User: The target is methylated-DNA--[protein]-cysteine S-methyltransferase.

Target sequence: MTEFQQLCYKTLKEKVPAGKVITYGGLAKLINHPNAYRAVGSAMNKNPFAPEVPCHRVVKSNGDLGKFAYDISLKVKRLEEESVLVENGKVVDFKKICI

Starting nanobody, numbered sequentially: QVQLVETGGGLVQAGGSLRLSCAASGNTSSIEAMGWYRQAPGKQRELVAAILGDTTTLYADSVQGRFTISRDNAKNAVYLQMNSLTPEDTAVYFCNAVESDGGDKGDYEFYWGQGTQVTVSS

Structure prediction before any mutation:
């Protein structure tokens, strides 16, 4: 597990609470690697600590749930359990709840 | 293969402390993370704490500030210091090790200890 992966998981766990979402680019910016959004995507796909490390809260910049979700129905379920509504593969009120 | 042996469980009064220990043996060179999960009766096994690599720690929200995970690399051991225990912490606690299989898909092997009972009386 790379130092980059460790930083992604720690930062996501600590900074993105239930009821909020962040973009792949937003998380990259938080960890001071603002151009590393593809590497953030890889780290989310490799996350062995779901759901405690909440990769389900990481979405695309337009509010879409993203192309790398392993099980889109599980991602939707976890978001809705946290009162984050999803319609047509997009987070509802994205601008309001995006960090 | 990796073998995990937990020690330190038992019965304690609410407000008390326990320290769990887990020793890893066998082929430990590919272990990327170690940690503790717990399972209360009728509940799913849940992550309590993990240490990633050498120094990065994660905690469940319910234990943050009360529990501390630490690692002794020389002994291939991980510890869980549990303070301010409540009856809600009653569970079987399992040591866990995460090993990379070397694949690009992020496939991991999970190794589990047999578990140690922690019982917190009111």
């Amino acid at each position: 597990m790379t130092e980059f992966q460790q930083l992604c998981y720690k930062t996501l766990k600590e900074k993105v609470p239930a009821g909020k979402v962040i973009t792949y680019g937003g998380l990259a910016k938080l960890i001071n690697h603002p151009n590393a959004y593809r590497a953030v995507g890889s780290a989310m796909n490799k996350n062995p600590f779901a759901p405690e490390v909440p990769c389900h809260r990481v979405v695309k910049s337009n509010g879409d749930l993203g192309k790398f979700a392993y099980d889109i129905s599980l991602k939707v379920k976890r978001l809705e359990e946290e009162s984050v509504l999803v319609e047509n593969g997009k987070v509802v009120d994205f601008k309001k709840i995006c960090i | 293969q990796v073998q995990l042996v937990e020690t330190g469980g038992g019965l304690v009064q609410a407000g008390g402390s326990l320290r769990l220990s887990c020793a890893a043996s066998g082929n430990t060179s590919s272990i990327e993370a170690m940690g503790w999960y717990r399972q209360a009766p009728g509940k799913q096994r849940e992550l309590v704490a993990a240490i990633l690599g050498d120094t990065t720690t994660l905690y469940a929200d319910s234990v943050q500030g009360r529990f501390t995970i630490s690692r002794d690399n020389a002994k291939n051991a991980v510890y869980l210091q549990m303070n301010s225990l409540t009856p809600e912490d009653t569970a079987v606690y399992f040591c866990n090790a995460v090993e990379s299989d070397g694949g690009d898909k992020g496939d991991y092997e999970f190794y589990w200890g047999q578990g140690t009972q922690v019982t917190v009386s009111s």

Model: All structures and binding effects here are computed predictions, so experiments might show something different.

User: What does T56->Y do in the binder's CDR2?

Model: The modelled interaction gets weaker. T56 hydrogen-bonds to target Q6 and rests against Q6 and K10, whereas the tyrosine variant has no reliable placement. The ring may be too large for this spot on the target's helix.

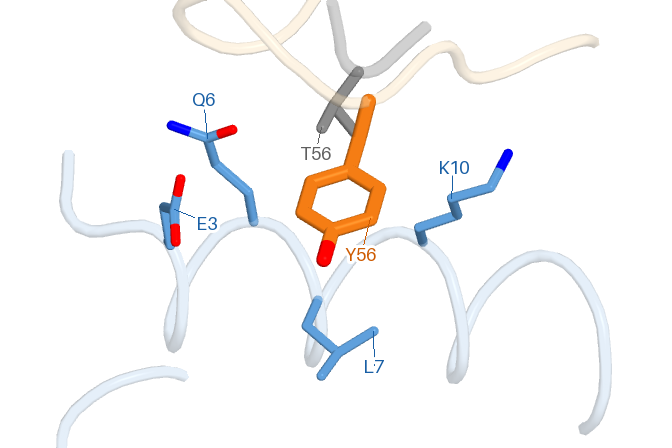
T56->Y beside target Q6, L7 and K10, with the old side chain gray, the new one orange and target residues blue. Each close-up shows one of several predicted models, with close polar atoms joined by dashes; some don't hold up in repeat predictions, and the text doesn't count them.

User: What about L52->K and L58->M in CDR2, with Y108->M in CDR3?

Model: They make the modelled interaction much weaker, leaving no dependable pose. In the incumbent, still the starting design, L52 nestles among target M1, Q6, Y9 and F49; L58 meets K10 and F49; and Y108 meets K46 and P48. Lysine's charge probably suits that largely nonpolar patch poorly, though the mutations aren't separated.

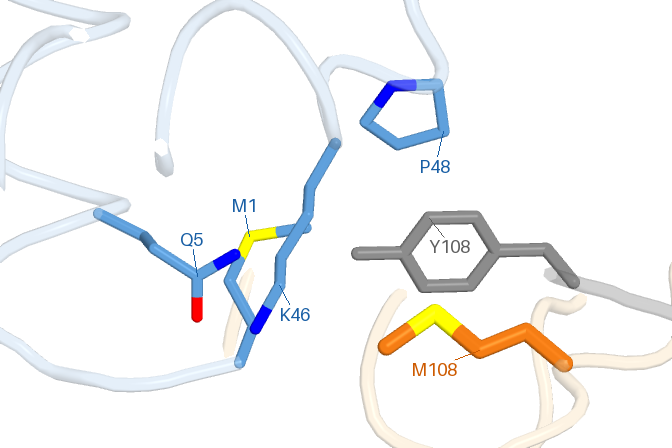
Y108->M, laid onto the earlier pose, near target M1, Q5, K46 and P48.

User: And E32->Q in CDR1, with L58->I and CDR3's G103->D?

Model: The modelled interaction gets stronger, and this variant becomes the incumbent. Q32 keeps the hydrogen bond to target M1's backbone but loses the packing there. Position 58 shifts from target K10 and F49 to V53, while binder A50 gains contact with F49. Position 103 has no stable contact either way. Better nonpolar fit is plausible, but no single mutation can take credit.

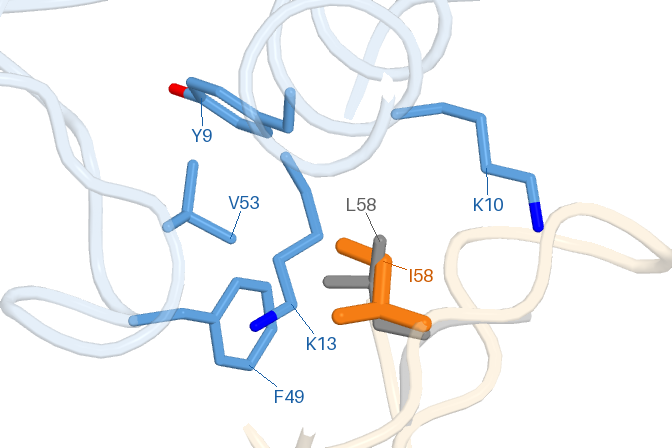
L58->I among target Y9, K10, F49 and V53.

User: How do A50->G, L52->N and D104->S fare?

Model: The modelled interaction becomes much weaker, and the pose is uncertain. A50 and L52 both cover target F49, so deleting a methyl group and adding a polar amide probably leaves that ring poorly matched. D104 bonds to target K46 through its backbone, which serine could in principle also do.

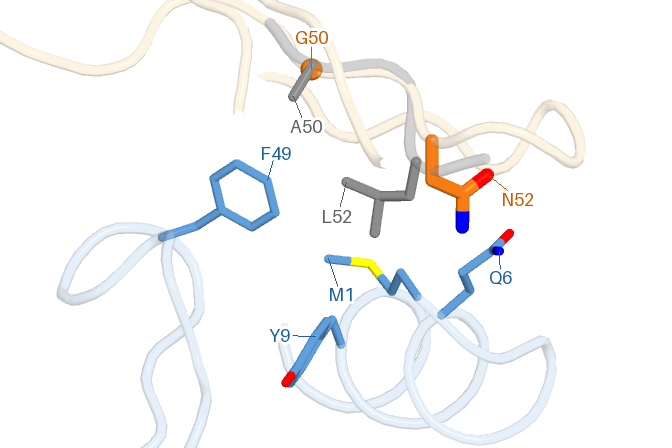
L52->N and A50->G, laid onto the earlier pose, near target M1, Q6, Y9 and F49.

User: Suppose the binder takes G53->S, T57->S and F110->I.

Model: The result is a much weaker modelled interaction with no trustworthy pose. In the incumbent, G53 grazes target Q6, T57's backbone bonds to K10, and F110 lies against P48. The CDR2 mutations might alter the loop's shape, but the contacts don't identify a cause.

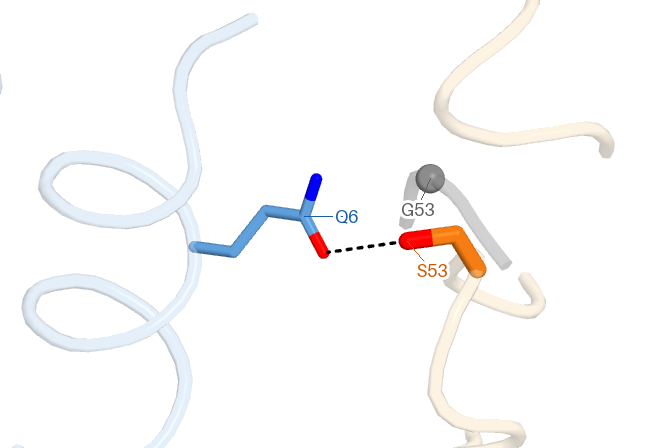
G53->S beside target Q6.

User: What happens with V98->T alone, in CDR3?

Model: The modelled interaction gets much weaker, and the binder can't be placed with confidence. V98 sits against target F49. Threonine is nearly the same shape but swaps a methyl for a hydroxyl, suggesting that this contact needs a nonpolar surface.

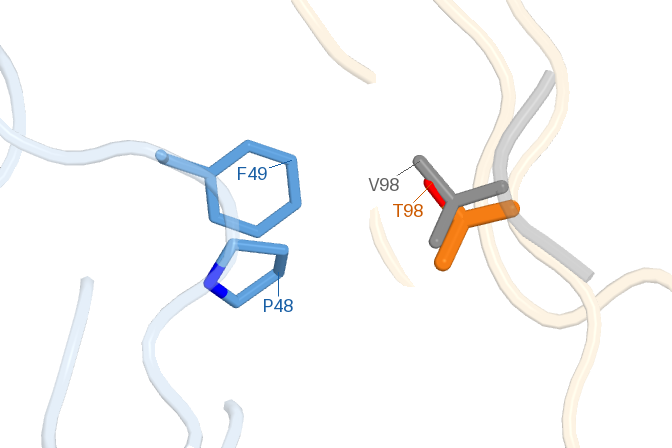
V98->T near target P48 and F49.

User: What of L52->G, G53->L and I58->P, all in CDR2?

Model: Together they leave the modelled interaction much weaker, without a settled pose. Glycine removes the side chain that reaches target Y9 and F49, leucine adds bulk near Q6, and proline replaces the isoleucine against V53 while constraining the backbone. Any of these could be responsible.

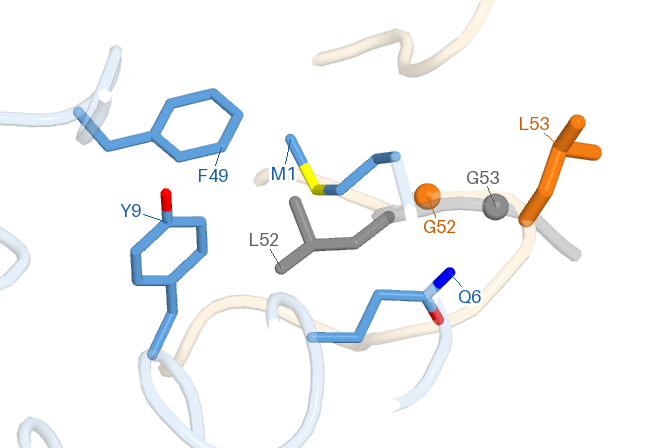
L52->G and G53->L, laid onto the earlier pose, near target M1, Q6, Y9 and F49.

User: How about CDR1's A33->P with L52->F and F110->G?

Model: This gives a much weaker modelled interaction and no credible pose. A33 only brushes target F49, and proline could distort its loop. Phenylalanine is nonpolar but may not fit leucine's space, while glycine removes the ring that meets target P48.

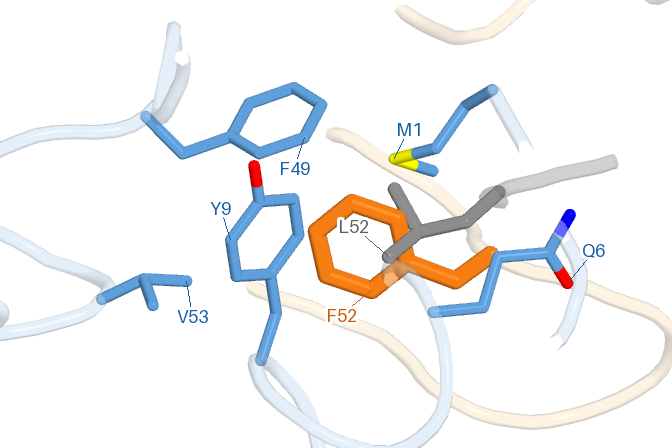
L52->F among target M1, Q6, Y9, F49 and V53.

User: And A33->M, L52->I and I58->V?

Model: The modelled interaction is much weaker, with the placement unresolved. All these side chains stay nonpolar, so shape is the likelier issue: methionine adds length near target F49, isoleucine branches closer to the backbone, and valine offers less surface to target V53.

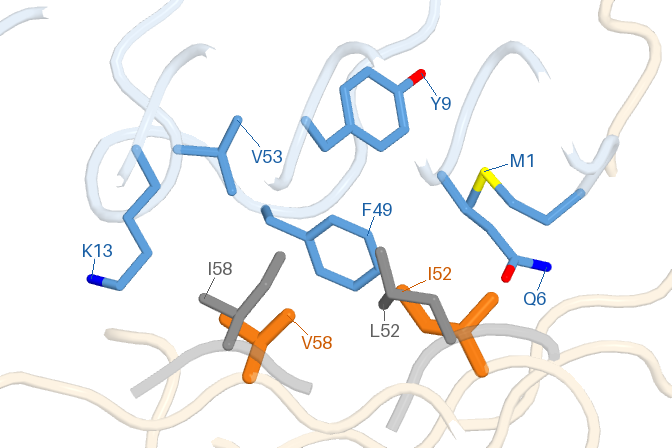
L52->I and I58->V near target Y9, F49 and V53.

User: What comes of T56->H, Y59->W and D104->W?

Model: A much weaker modelled interaction. H56 hydrogen-bonds to target E3 instead of Q6 and spreads over E3, Q6, L7 and K10. W59 only skims target K13, and W104 keeps the backbone bond to K46. Binder A50 loses target F49, so the new peripheral contacts may come at the center's expense.

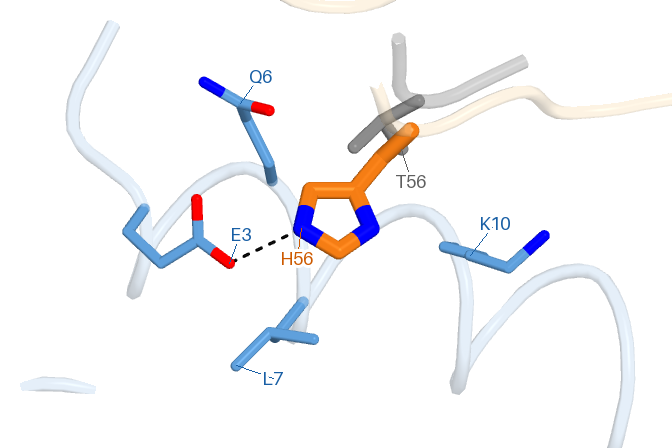
T56->H beside target E3, Q6, L7 and K10.

User: What if CDR2 carries L52->W, G53->M and Y59->R?

Model: The modelled interaction turns much weaker, and no reliable pose emerges. Tryptophan and methionine may crowd the target around Q6 and Y9. Y59 lightly touches target K13 and E52, so arginine would face both charges, with an unclear net effect.

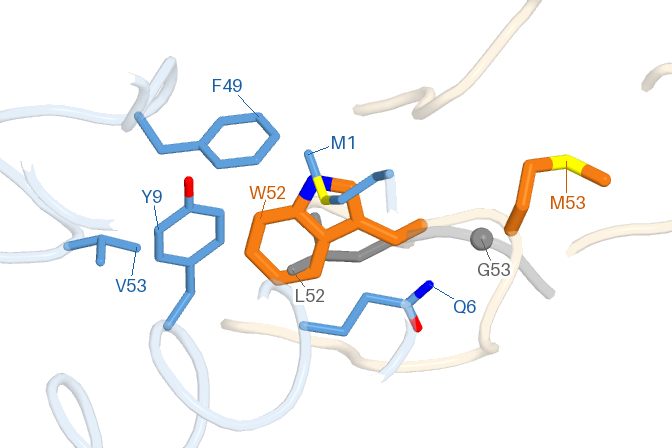
L52->W and G53->M, laid onto the earlier pose, near target M1, Q6, Y9 and F49.

User: And L52->P, Y59->F and D103->E?

Model: These make the modelled interaction much weaker and the pose doubtful. The mutations at 59 and 103 are conservative and affect residues with little or no target contact. Suspicion therefore falls on proline, which lacks leucine's reach toward target Y9 and F49.

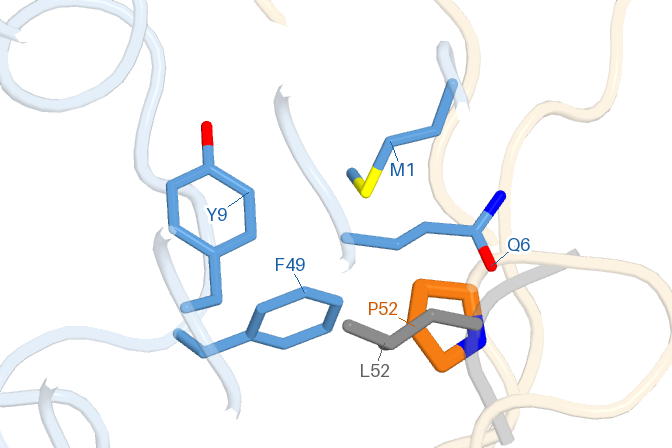
L52->P near target M1, Q6, Y9 and F49.

User: What does D107->R do by itself in CDR3?

Model: It makes the modelled interaction stronger, and R107 is carried forward. Neither side chain holds a steady target contact in this comparison, so contacts don't explain the gain. Reversing a charge in this acidic loop might change its preferred shape.

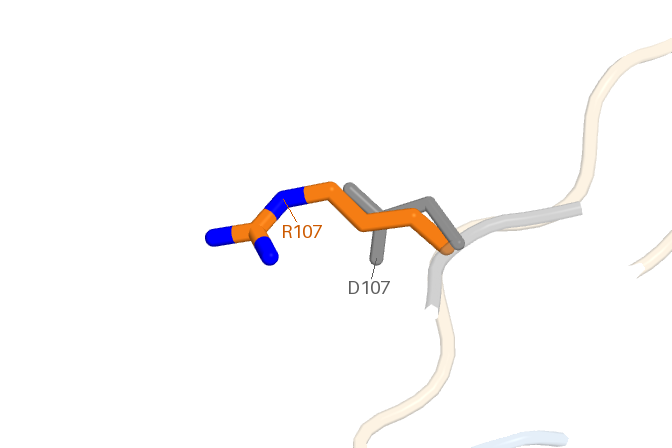
D107->R, with no target residue close enough to be drawn.

User: How does T56->V compare with that incumbent?

Model: The modelled interaction is about the same, so T56 stays. Valine gives up the hydrogen bond and packing with target Q6 but still touches K10. That bond appears dispensable when the side chain remains compact.

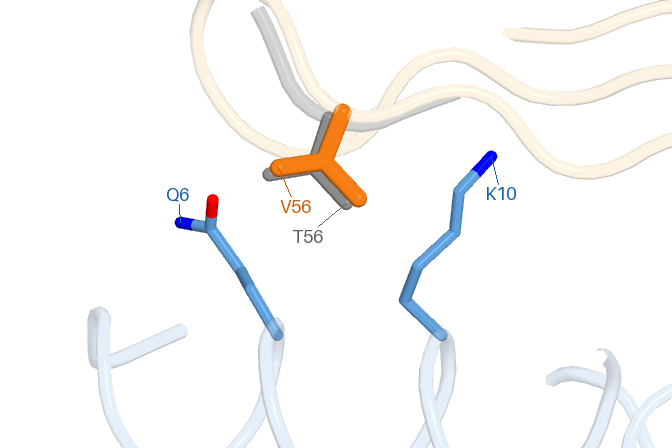
T56->V beside target Q6 and K10.

User: And S100->P in CDR3?

Model: It leaves the modelled interaction essentially unchanged and isn't kept. Serine's faint contact with target K46 disappears. Binder Y108 gains a hydrogen bond to target Q5 while binder V98 loses F49, changes that may offset each other.

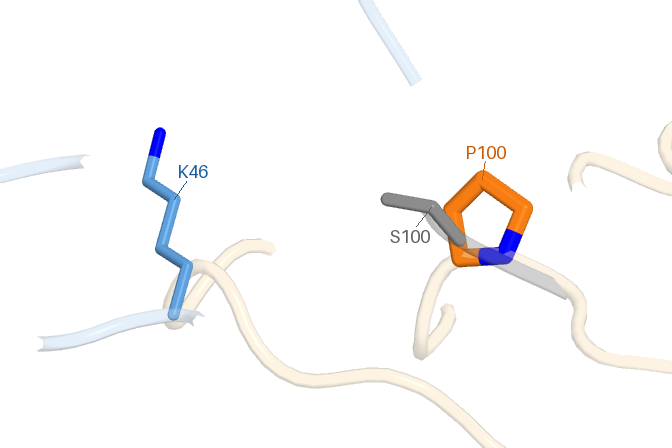
S100->P near target K46.

User: What about T56->V together with E99->V and F110->P in CDR3?

Model: The modelled interaction gets stronger, making this the incumbent. V56 lies against target Q6 and K10. Position 99 still has no stable contact, and position 110 lets go of target P48. Elsewhere, binder V98 picks up P48, G106's backbone bonds to target K46, and Y108 reaches target M1. Since T56->V alone is neutral, the CDR3 mutations probably contribute, perhaps by reseating the loop.

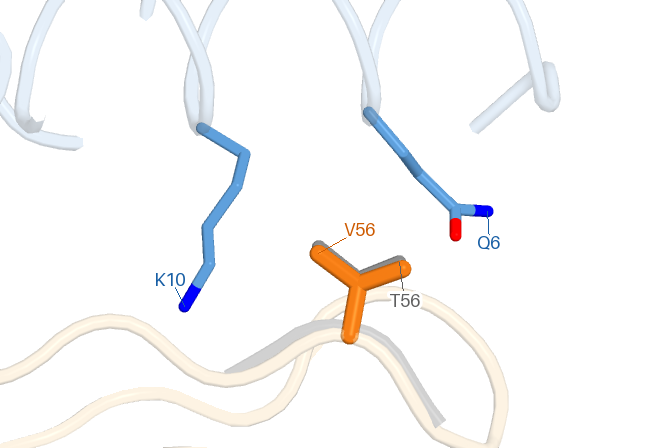
T56->V in the combined variant, beside target Q6 and K10.

User: What follows from L52->I, R107->D and Y108->F?

Model: The modelled interaction becomes much weaker. In this incumbent, R107 hydrogen-bonds to target N45's backbone and Y108 to Q5. Aspartate only grazes target K46, and phenylalanine keeps its packing but lacks the bonding hydroxyl. I52 loses target Y9, binder T57 loses its bond to K10, and I58 trades Y9 and K10 for F49. Both loops lose contacts, so the cost may be shared.

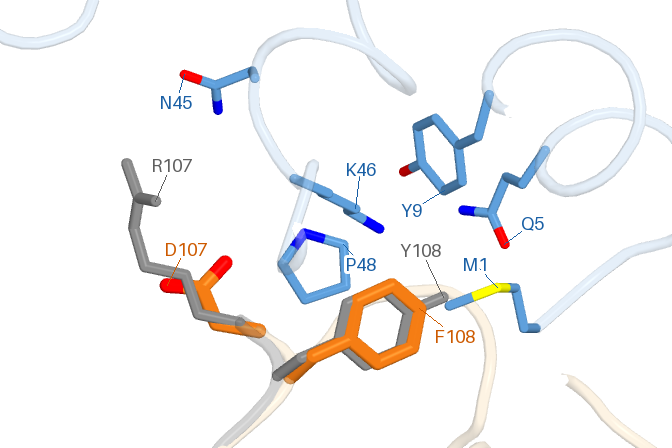
Y108->F and R107->D near target M1, Q5, N45, K46 and P48.

User: And V56->W on its own?

Model: With tryptophan, the modelled interaction is much weaker. W56 adds target L7 to Q6 and K10, and binder Q32 gains packing on M1. However, binder L52 and I58 both lose target Y9, and I58 also loses K10. As with tyrosine, the bulk seems to keep CDR2 from seating properly.

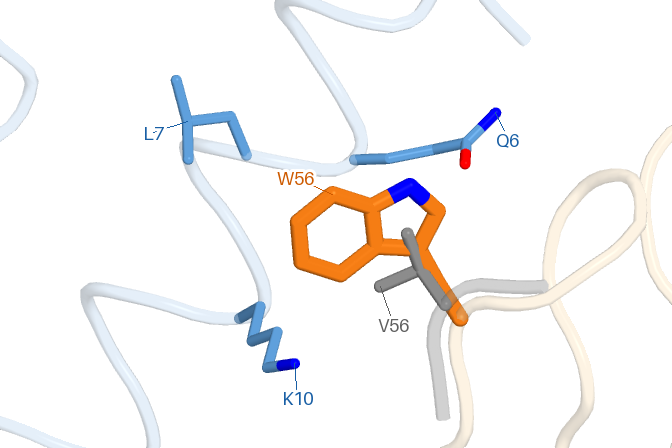
V56->W beside target Q6, L7 and K10.

User: How do L52->I, G53->W and CDR3's G106->D turn out?

Model: The modelled interaction gets much weaker. W53 gains a hydrogen bond to target M1's backbone, but D106 loses glycine's backbone bond to K46. Again I52 misses target Y9, T57 releases K10, and I58 moves from Y9 and K10 to F49. That recurring pattern points toward L52->I, though it is never tested alone.

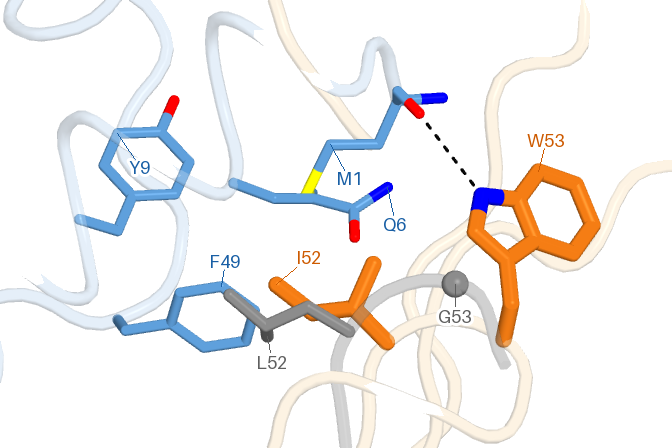
L52->I and G53->W near target M1, Q6, Y9 and F49.

User: Which design comes out best, and what does this target want?

Model: The best carries E32->Q, T56->V, L58->I, E99->V, G103->D, D107->R and F110->P. Its modelled interaction is much stronger than the starting design's, and its interface is predicted with confidence.

Final sequence: QVQLVETGGGLVQAGGSLRLSCAASGNTSSIQAMGWYRQAPGKQRELVAAILGDTVTIYADSVQGRFTISRDNAKNAVYLQMNSLTPEDTAVYFCNAVVSDGDDKGRYEPYWGQGTQVTVSS

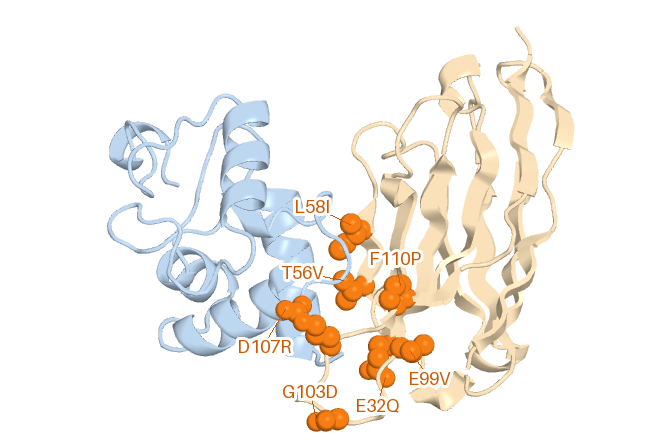
The final complex, with the target pale blue, the binder pale orange and side chains that differ from the start as orange spheres.

The predictions favor a close nonpolar fit around target F49, supplied by binder A33, L47, A50, L52 and V98. Keep leucine at 52, since every variant replacing it fares much worse, although always alongside other mutations. Keep valine at 98, where even threonine is costly. Along the target's helix, a compact valine or threonine suits 56, and I58 covers Y9 and K10 as well as nearby V53.

Polar contacts surround this center. Binder Q32 bonds to target M1's backbone, T57's backbone to K10, and the backbones of D104 and G106 to K46, while framework D61 forms a salt bridge with K13. Arginine is favored over aspartate at 107, where it reaches target N45's backbone. Y108 offers a ring for target M1, K46 and P48 and a hydroxyl for Q5.

The predictions argue against large rings at 56, polar groups facing target F49, and extra peripheral contacts that pull CDR2 away from target Y9 and K10.